Q: The target is the RRM domain of human probable RNA-binding protein 19: SRLIVKNLPNGMKEERFRQLFAAFGTLTDCSLKFTKDGKFRKFGFIGFKSEEEAQKAQKHFNKSFIDTSRITVEFCKS

The starting binder is an antibody Fv: VH: EVQLQESGPGLAKPSQTLSLTCSVTGSSVTSNLWNWIRKFPGNKLEYMGYIDDEGDTYYNPSLKSQISITRDTSKNHYYLQLNSVTTEDTATYYCARLQKTGSPKGVWGTGTTVTVSS VL: DIVLTQSPASLPVSLGQRATISCRASKSVSETVGGVVHWYQQKPGQPPKPLIYLNKYLQSGVPARFSGSGSGTDFTLNIHPVEEEDAATYYCQHYYVNSFTFGGGTKLEIK

Folding the sequences together gives this model.
Amino acid sequence: SRLIVKNLPNGMKEERFRQLFAAFGTLTDCSLKFTKDGKFRKFGFIGFKSEEEAQKAQKHFNKSFIDTSRITVEFCKS
Amino acid sequence: EVQLQESGPGLAKPSQTLSLTCSVTGSSVTSNLWNWIRKFPGNKLEYMGYIDDEGDTYYNPSLKSQISITRDTSKNHYYLQLNSVTTEDTATYYCARLQKTGSPKGVWGTGTTVTVSS
Amino acid sequence: DIVLTQSPASLPVSLGQRATISCRASKSVSETVGGVVHWYQQKPGQPPKPLIYLNKYLQSGVPARFSGSGSGTDFTLNIHPVEEEDAATYYCQHYYVNSFTFGGGTKLEIK
């Protein structure tokens, strides 16, 4: 029940990222990914306690806009 | 700052085609979801449809035989066309940038009232 | 199809008291969708103004006396304490697939 979220806008904060997805359930993982030099890679991961929560979040956010970015939300392979 | 402003005829007769324009500043119509909503007398809101960043459209099924949403990217406008109107189409029409994430907050135009009467 | 039923339709309230506005989604949607709503305030002569997103988060500039809660099919907007400027119509709004469905509205009136 882990999601990868891609094409996040520049300047995305972990707290904002967490709050958006926490609306759909209990998070077990929330991280944004950066290069060694600290440049935002514009993607992150969200883990949910249940598969149902993850499915609802994926359905709601996939191909939606955050700021001017159309994001994608996909399930990670297990 | 993103701003939207509707313009339209104010009055229309039954069976005519209603055409409205939304003028957008502060953002490109190719960069987000661009929506039409109307408010009827009695304060009920009805979602009508959108045109997205790729130019693809969605229409409320209750309107799909009447409605068309298009855009002009060079003028940064998008349009609503509603065919074969009746008095039941009397409403205040809003254009809006709505996002299903709710963040950043949606931006609405000021609205334009259209009265359909003989 | 999602139907959002707001209650009450009209809500008279005294300054300083609590206003509670309810929004209920239809059964056919609540079992397959994430169960989130957004809330809007509309004052006469103005377009709707976003208040709360994703059930409970305040939009920027919205006073802390507004709060939202709920899950599944039942959602609530609370205003406490009610101020004079809160006289308005309030709408809940749900998103499912491609459609932004609005509730019927609740008109808040100051006694």

Where do they meet?

A: The heavy chain (HC) reaches target Phe65, Asp67 and Arg70 in a strand-and-loop region, plus helical Arg16, His60 and Phe61. The light chain (LC) covers target Gln19, Leu20, Phe24 and His60, all in helices. Numbering is sequential along each chain, rather than by an antibody scheme. All structures and binding effects here come from computed models, not measurements.

Q: The first design pairs HC Asn32→Leu with LC Tyr95→Glu. Asn32 rests on target Phe65 and hydrogen-bonds to the Asp67 backbone, while Tyr95 lies against target His60. How would you describe the impact on binding?

A: Strongly positive, most likely, and this becomes the parent for subsequent mutations. Leu32 and Glu95 keep those packing partners, though the Asp67 bond disappears, as does one from HC Lys100 to the target His60 backbone. LC Tyr96 now meets target Phe24 and His60, and the LC Val97 backbone bonds to His60. Leucine may suit the aromatic Phe65, and glutamate may let its loop settle closer, but neither can be credited alone.

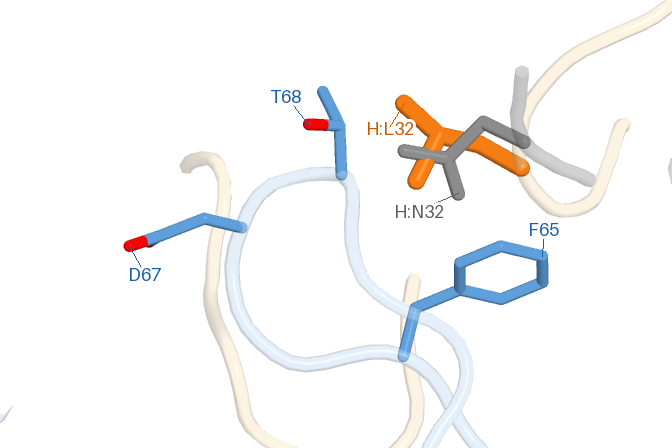
HC Asn32→Leu, with the old side chain gray, the new one orange, and target Phe65, Asp67 and Thr68 blue. In every panel, a dashed line is a polar contact in that particular model; some don't hold up in repeat predictions, and the text doesn't count them.

Q: HC Lys100 lies against target His60 and Ser64. Could Lys100→Gln boost affinity?

A: No, predicted binding stays level, and the parent is kept. Glutamine only grazes target Phe65, while HC Leu32 picks up target Thr68. The lysine's contacts appear dispensable.

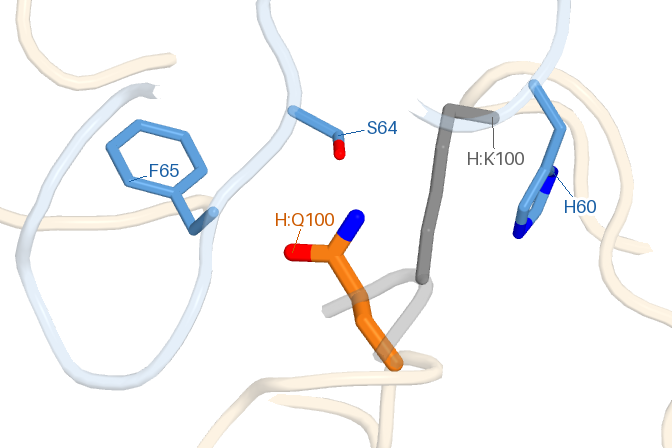
HC Lys100→Gln beside target His60, Ser64 and Phe65.

Q: HC Thr101 touches target Phe61 and hydrogen-bonds to the Phe65 backbone. Is Thr101→Val a good or bad idea?

A: A bad idea, as predicted binding drops sharply. Valine keeps the Phe61 contact but loses the bond. Since the two side chains are nearly the same shape, the hydroxyl is probably what matters.

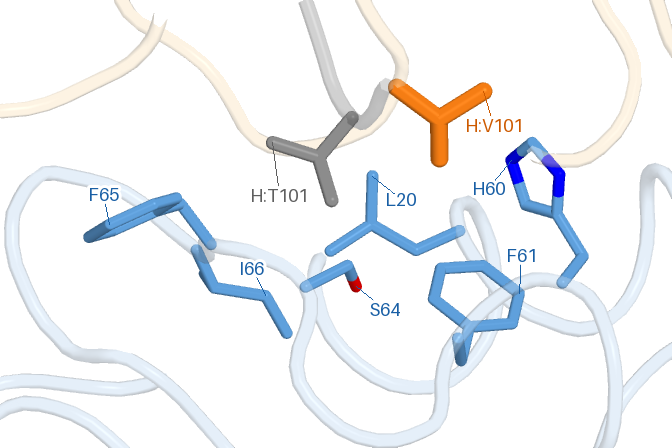
HC Thr101→Val among target Leu20, Phe61, Phe65 and Ile66.

Q: What is the impact of replacing that threonine through HC Thr101→Gly, together with LC Val36→Trp? Val36 sits against target Phe24.

A: Strongly negative, most likely. The binder shifts, with Gly101 just brushing target Leu20, and Trp36 touching target Ala23 and bonding to the Gln19 backbone. LC Lys56 gains a salt bridge to target Glu15, LC Val97 trades target Lys59 for Phe24, and LC Tyr96 leaves target His60. The missing hydroxyl, the tryptophan's bulk or both could be responsible.

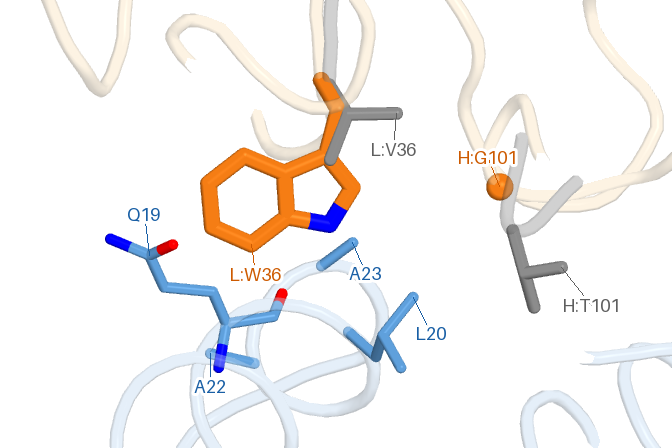
LC Val36→Trp and HC Thr101→Gly, with the old binder overlaid on the new pose and target Gln19, Leu20, Ala22 and Ala23 shown.

Q: LC Tyr96 contacts target Phe24, Lys56 and His60. Could Tyr96→Ile strengthen binding?

A: No, it is predicted to weaken it greatly. Isoleucine finds no lasting contact, and the LC Val97 backbone loses its bond to target His60, although HC Leu32 gains target Thr68. A shorter, branched side chain probably cannot span the patch that the ring covers.

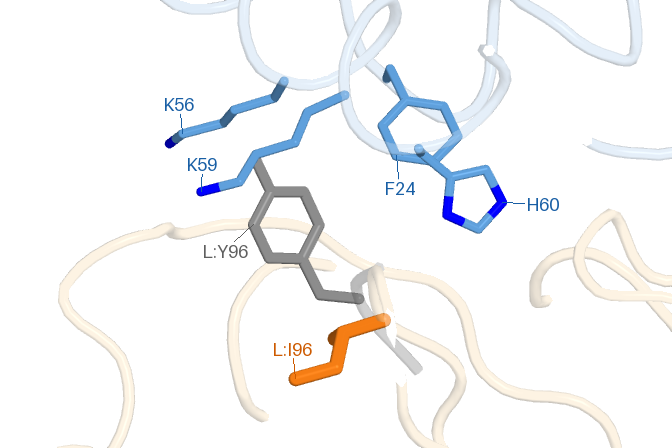
LC Tyr96→Ile facing target Phe24, Lys56, Lys59 and His60.

Q: In the parent, HC Gln99 only skims target Phe65. Is Gln99→Pro a good or bad idea?

A: A bad one, since modelled binding drops. Proline makes no stable contact with the target. With so little contact to lose, the cost may come from proline restricting the backbone of CDR-H3, the loop carrying HC Thr101.

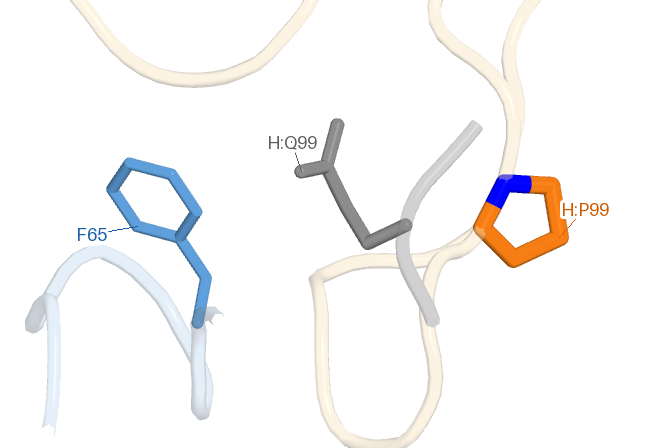
HC Gln99→Pro near target Phe65.

Q: How would you describe HC Glu54→Asp combined with LC Thr32→Ser? Glu54 hardly reaches target Arg70, and Thr32 grazes target Glu52 and Lys56.

A: The predicted effect is negligible, so neither is carried forward. Asp54 remains marginal, while Ser32 hydrogen-bonds to target Glu52 and Lys56. Bonds at the rim may earn little because they replace bonds to water.

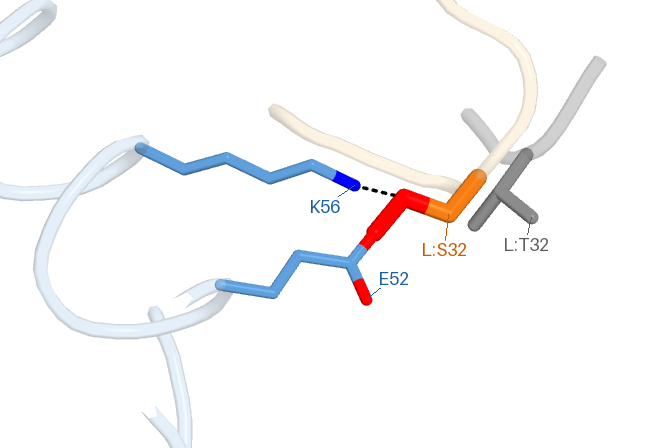
LC Thr32→Ser beside target Glu52 and Lys56.

Q: Could HC Thr101→Lys improve on threonine's contact with target Phe61 and its bond to the Phe65 backbone?

A: No, binding is expected to fall steeply. Lysine lies against target Leu20 and Phe61 but lacks the backbone bond, as valine and glycine do. That again points to the hydroxyl, and a charge among hydrophobic residues may add to the cost.

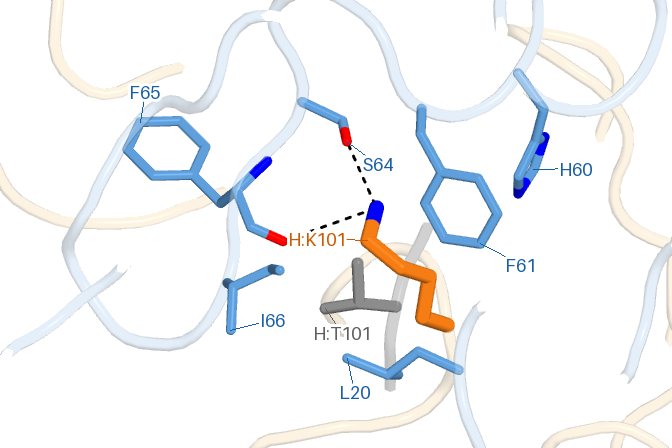
HC Thr101→Lys among target Leu20, Phe61, Phe65 and Ile66.

Q: HC Leu33 makes only glancing contact with target Phe65. Leu33→Glu: good idea or bad?

A: Bad, with a large drop in predicted binding. The modelled pose is too uncertain to read contacts from. A carboxylate might be unwelcome near Phe65 or might disturb its own loop, but that is conjecture.

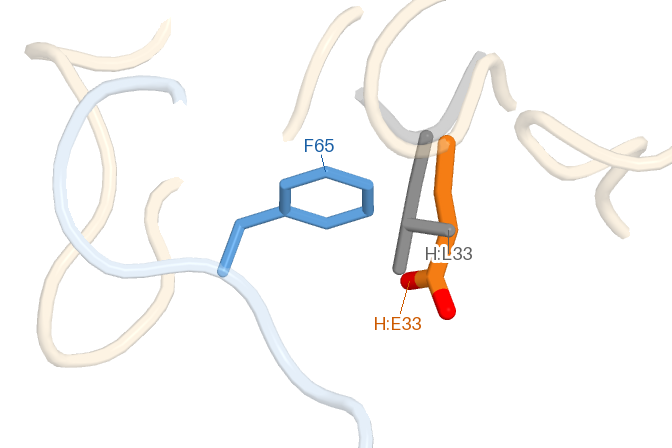
HC Leu33→Glu near target Phe65, with the variant overlaid on the parent's pose.

Q: HC Pro104 rests against target Asp67. What impact does Pro104→Tyr have?

A: Negative, most likely. Tyrosine keeps Asp67 and adds target Thr68, so the contacts do not explain the decline. Proline's rigidity may help hold CDR-H3 in shape.

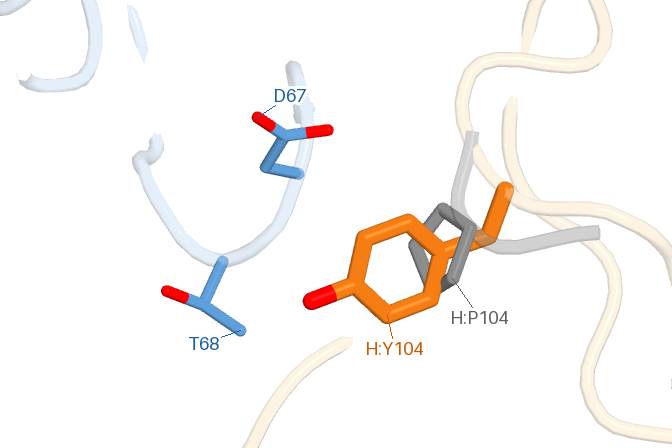
HC Pro104→Tyr beside target Asp67 and Thr68.

Q: Could HC Lys100→Gly boost binding? It removes the side chain lying along target His60 and Ser64.

A: No, computed binding stays level, and the parent stands. Glycine has no persistent target contact, and HC Leu32 again gains target Thr68. Together with the glutamine result, this suggests that the lysine contributes little overall.

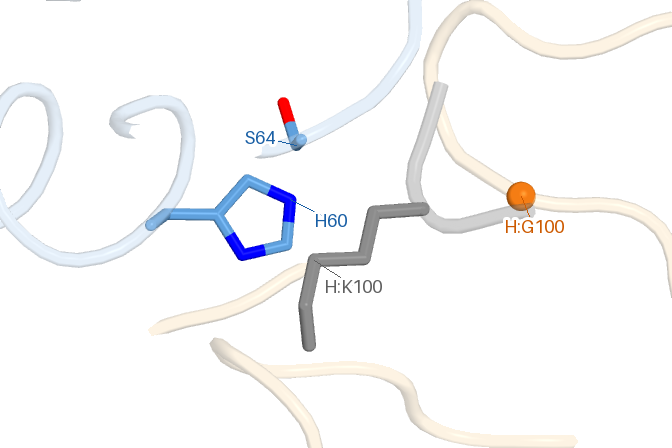
HC Lys100→Gly beside target His60 and Ser64.

Q: LC Glu95 touches target His60, and LC Tyr96 touches target Phe24, Lys56 and His60. Is Glu95→Gln with Tyr96→Ser a good or bad idea?

A: A bad idea, as predicted affinity falls a long way. Neither new residue holds a contact, and the LC Val97 backbone bond to target His60 goes, though LC Val36 now meets that histidine. Losing the ring could be enough, given the isoleucine result, so the effect of Gln95 is unresolved.

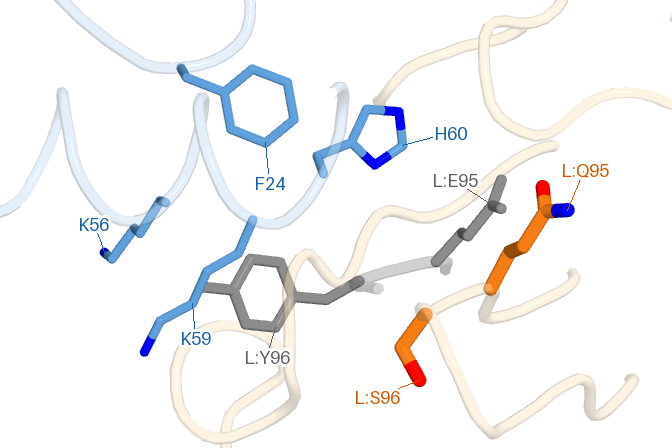
LC Glu95→Gln and Tyr96→Ser facing target Phe24, Lys56, Lys59 and His60.

Q: LC Val97 leans on target Lys59, and its backbone bonds to target His60. How would you describe the impact of Val97→Glu?

A: Negative, according to the prediction. Glutamate stays against Lys59 and forms a salt bridge with it, and the HC Lys100 backbone gains a bond to target His60. However, residue 97 loses its own His60 bond, and LC Tyr96 comes away from target Phe24 and His60. The charge pair seems not to repay the disturbed packing next door.

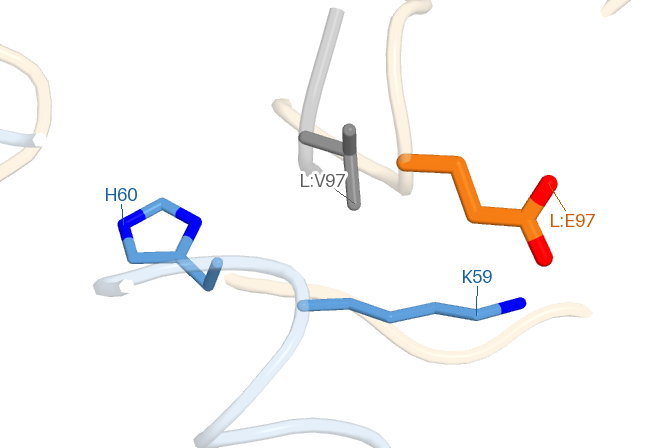
LC Val97→Glu beside target Lys59 and His60.

Q: LC Leu54 nestles against target Leu20 and Ala23. Could Leu54→Asp raise affinity?

A: No, it is expected to lower it. Aspartate retains just a faint contact with Leu20. A short, charged side chain probably covers this nonpolar patch poorly, and it is costly to strip of water.

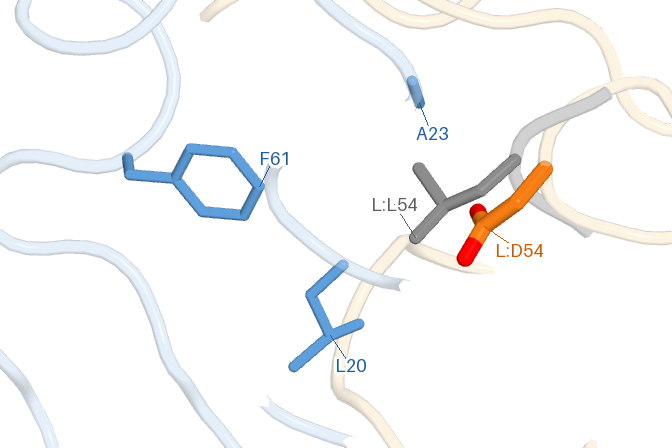
LC Leu54→Asp near target Leu20, Ala23 and Phe61.

Q: LC Asn55 just brushes target Ala23. Asn55→Val: good idea or bad?

A: Neither, really. Predicted binding holds steady, and the parent is unchanged. Valine has no consistent target contact, suggesting that little depends on this side chain.

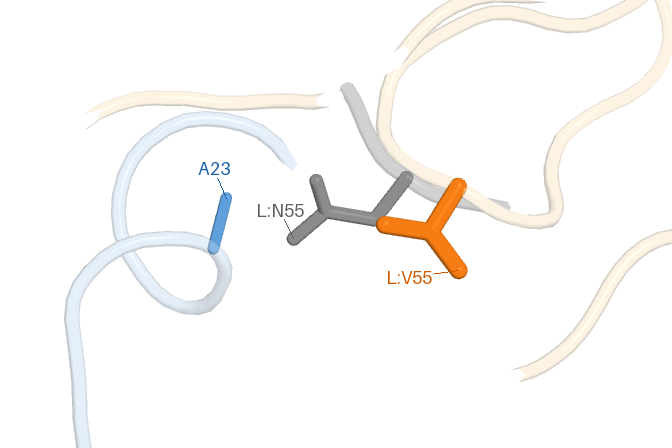
LC Asn55→Val near target Ala23.

Q: LC Tyr57 lies against target Gln19. What is the impact of Tyr57→Leu?

A: Positive, most likely, and this design becomes the parent. Leucine keeps the Gln19 contact, and LC Leu54 now also reaches target Phe61. The smaller side chain may let the loop sit more snugly on the helices.

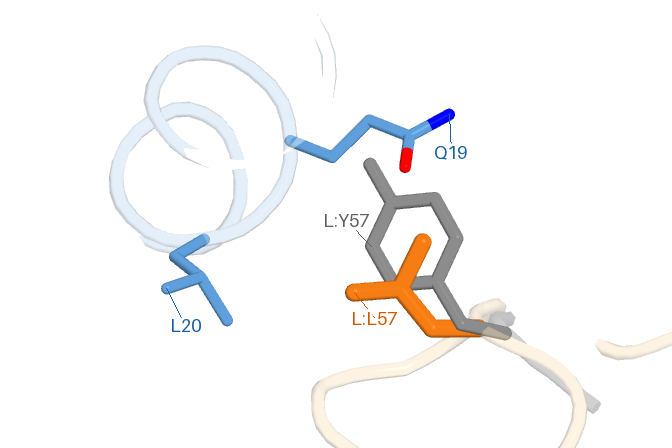
LC Tyr57→Leu beside target Gln19 and Leu20.

Q: Which design comes out best overall?

A: The one carrying HC Asn32→Leu, LC Tyr95→Glu and LC Tyr57→Leu. It is predicted to bind far better than the start, and its interface is modelled with confidence. Its sequence is: VH: EVQLQESGPGLAKPSQTLSLTCSVTGSSVTSLLWNWIRKFPGNKLEYMGYIDDEGDTYYNPSLKSQISITRDTSKNHYYLQLNSVTTEDTATYYCARLQKTGSPKGVWGTGTTVTVSS VL: DIVLTQSPASLPVSLGQRATISCRASKSVSETVGGVVHWYQQKPGQPPKPLIYLNKLLQSGVPARFSGSGSGTDFTLNIHPVEEEDAATYYCQHEYVNSFTFGGGTKLEIK

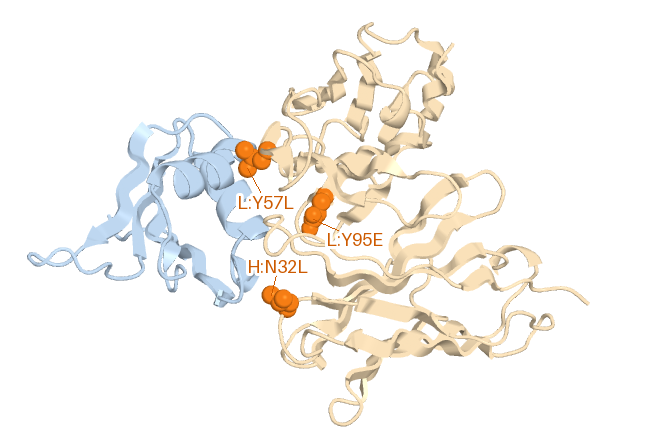
The whole final complex, with the target pale blue, the binder pale orange and side chains that differ from the start as orange spheres.

Q: So what does this target want from a binder?

A: The predictions favor two anchors: a small hydroxyl-bearing side chain, HC Thr101, bonding to the target Phe65 backbone, and an aromatic ring, LC Tyr96, spanning target Phe24, Lys56 and His60. Around them they favor leucines, at HC 33 by target Phe65, LC 54 on target Leu20, Ala23 and Phe61, and LC 57 on target Gln19. HC Leu32 and LC Glu95 are supported as a pair. HC Asp52 and Asp53 form salt bridges with target Arg70, and HC Ser103 bonds to target Arg16 and Asp67, though no mutation probes their worth.

HC 54 and 100 and LC 32 and 55 appear tolerant of the changes tried. The predictions argue against replacing either anchor, putting acidic residues at HC 33, LC 54 or LC 97, introducing proline at HC 99, or exchanging HC Pro104 for tyrosine. They favor keeping the anchors seated over adding a contact that dislodges one.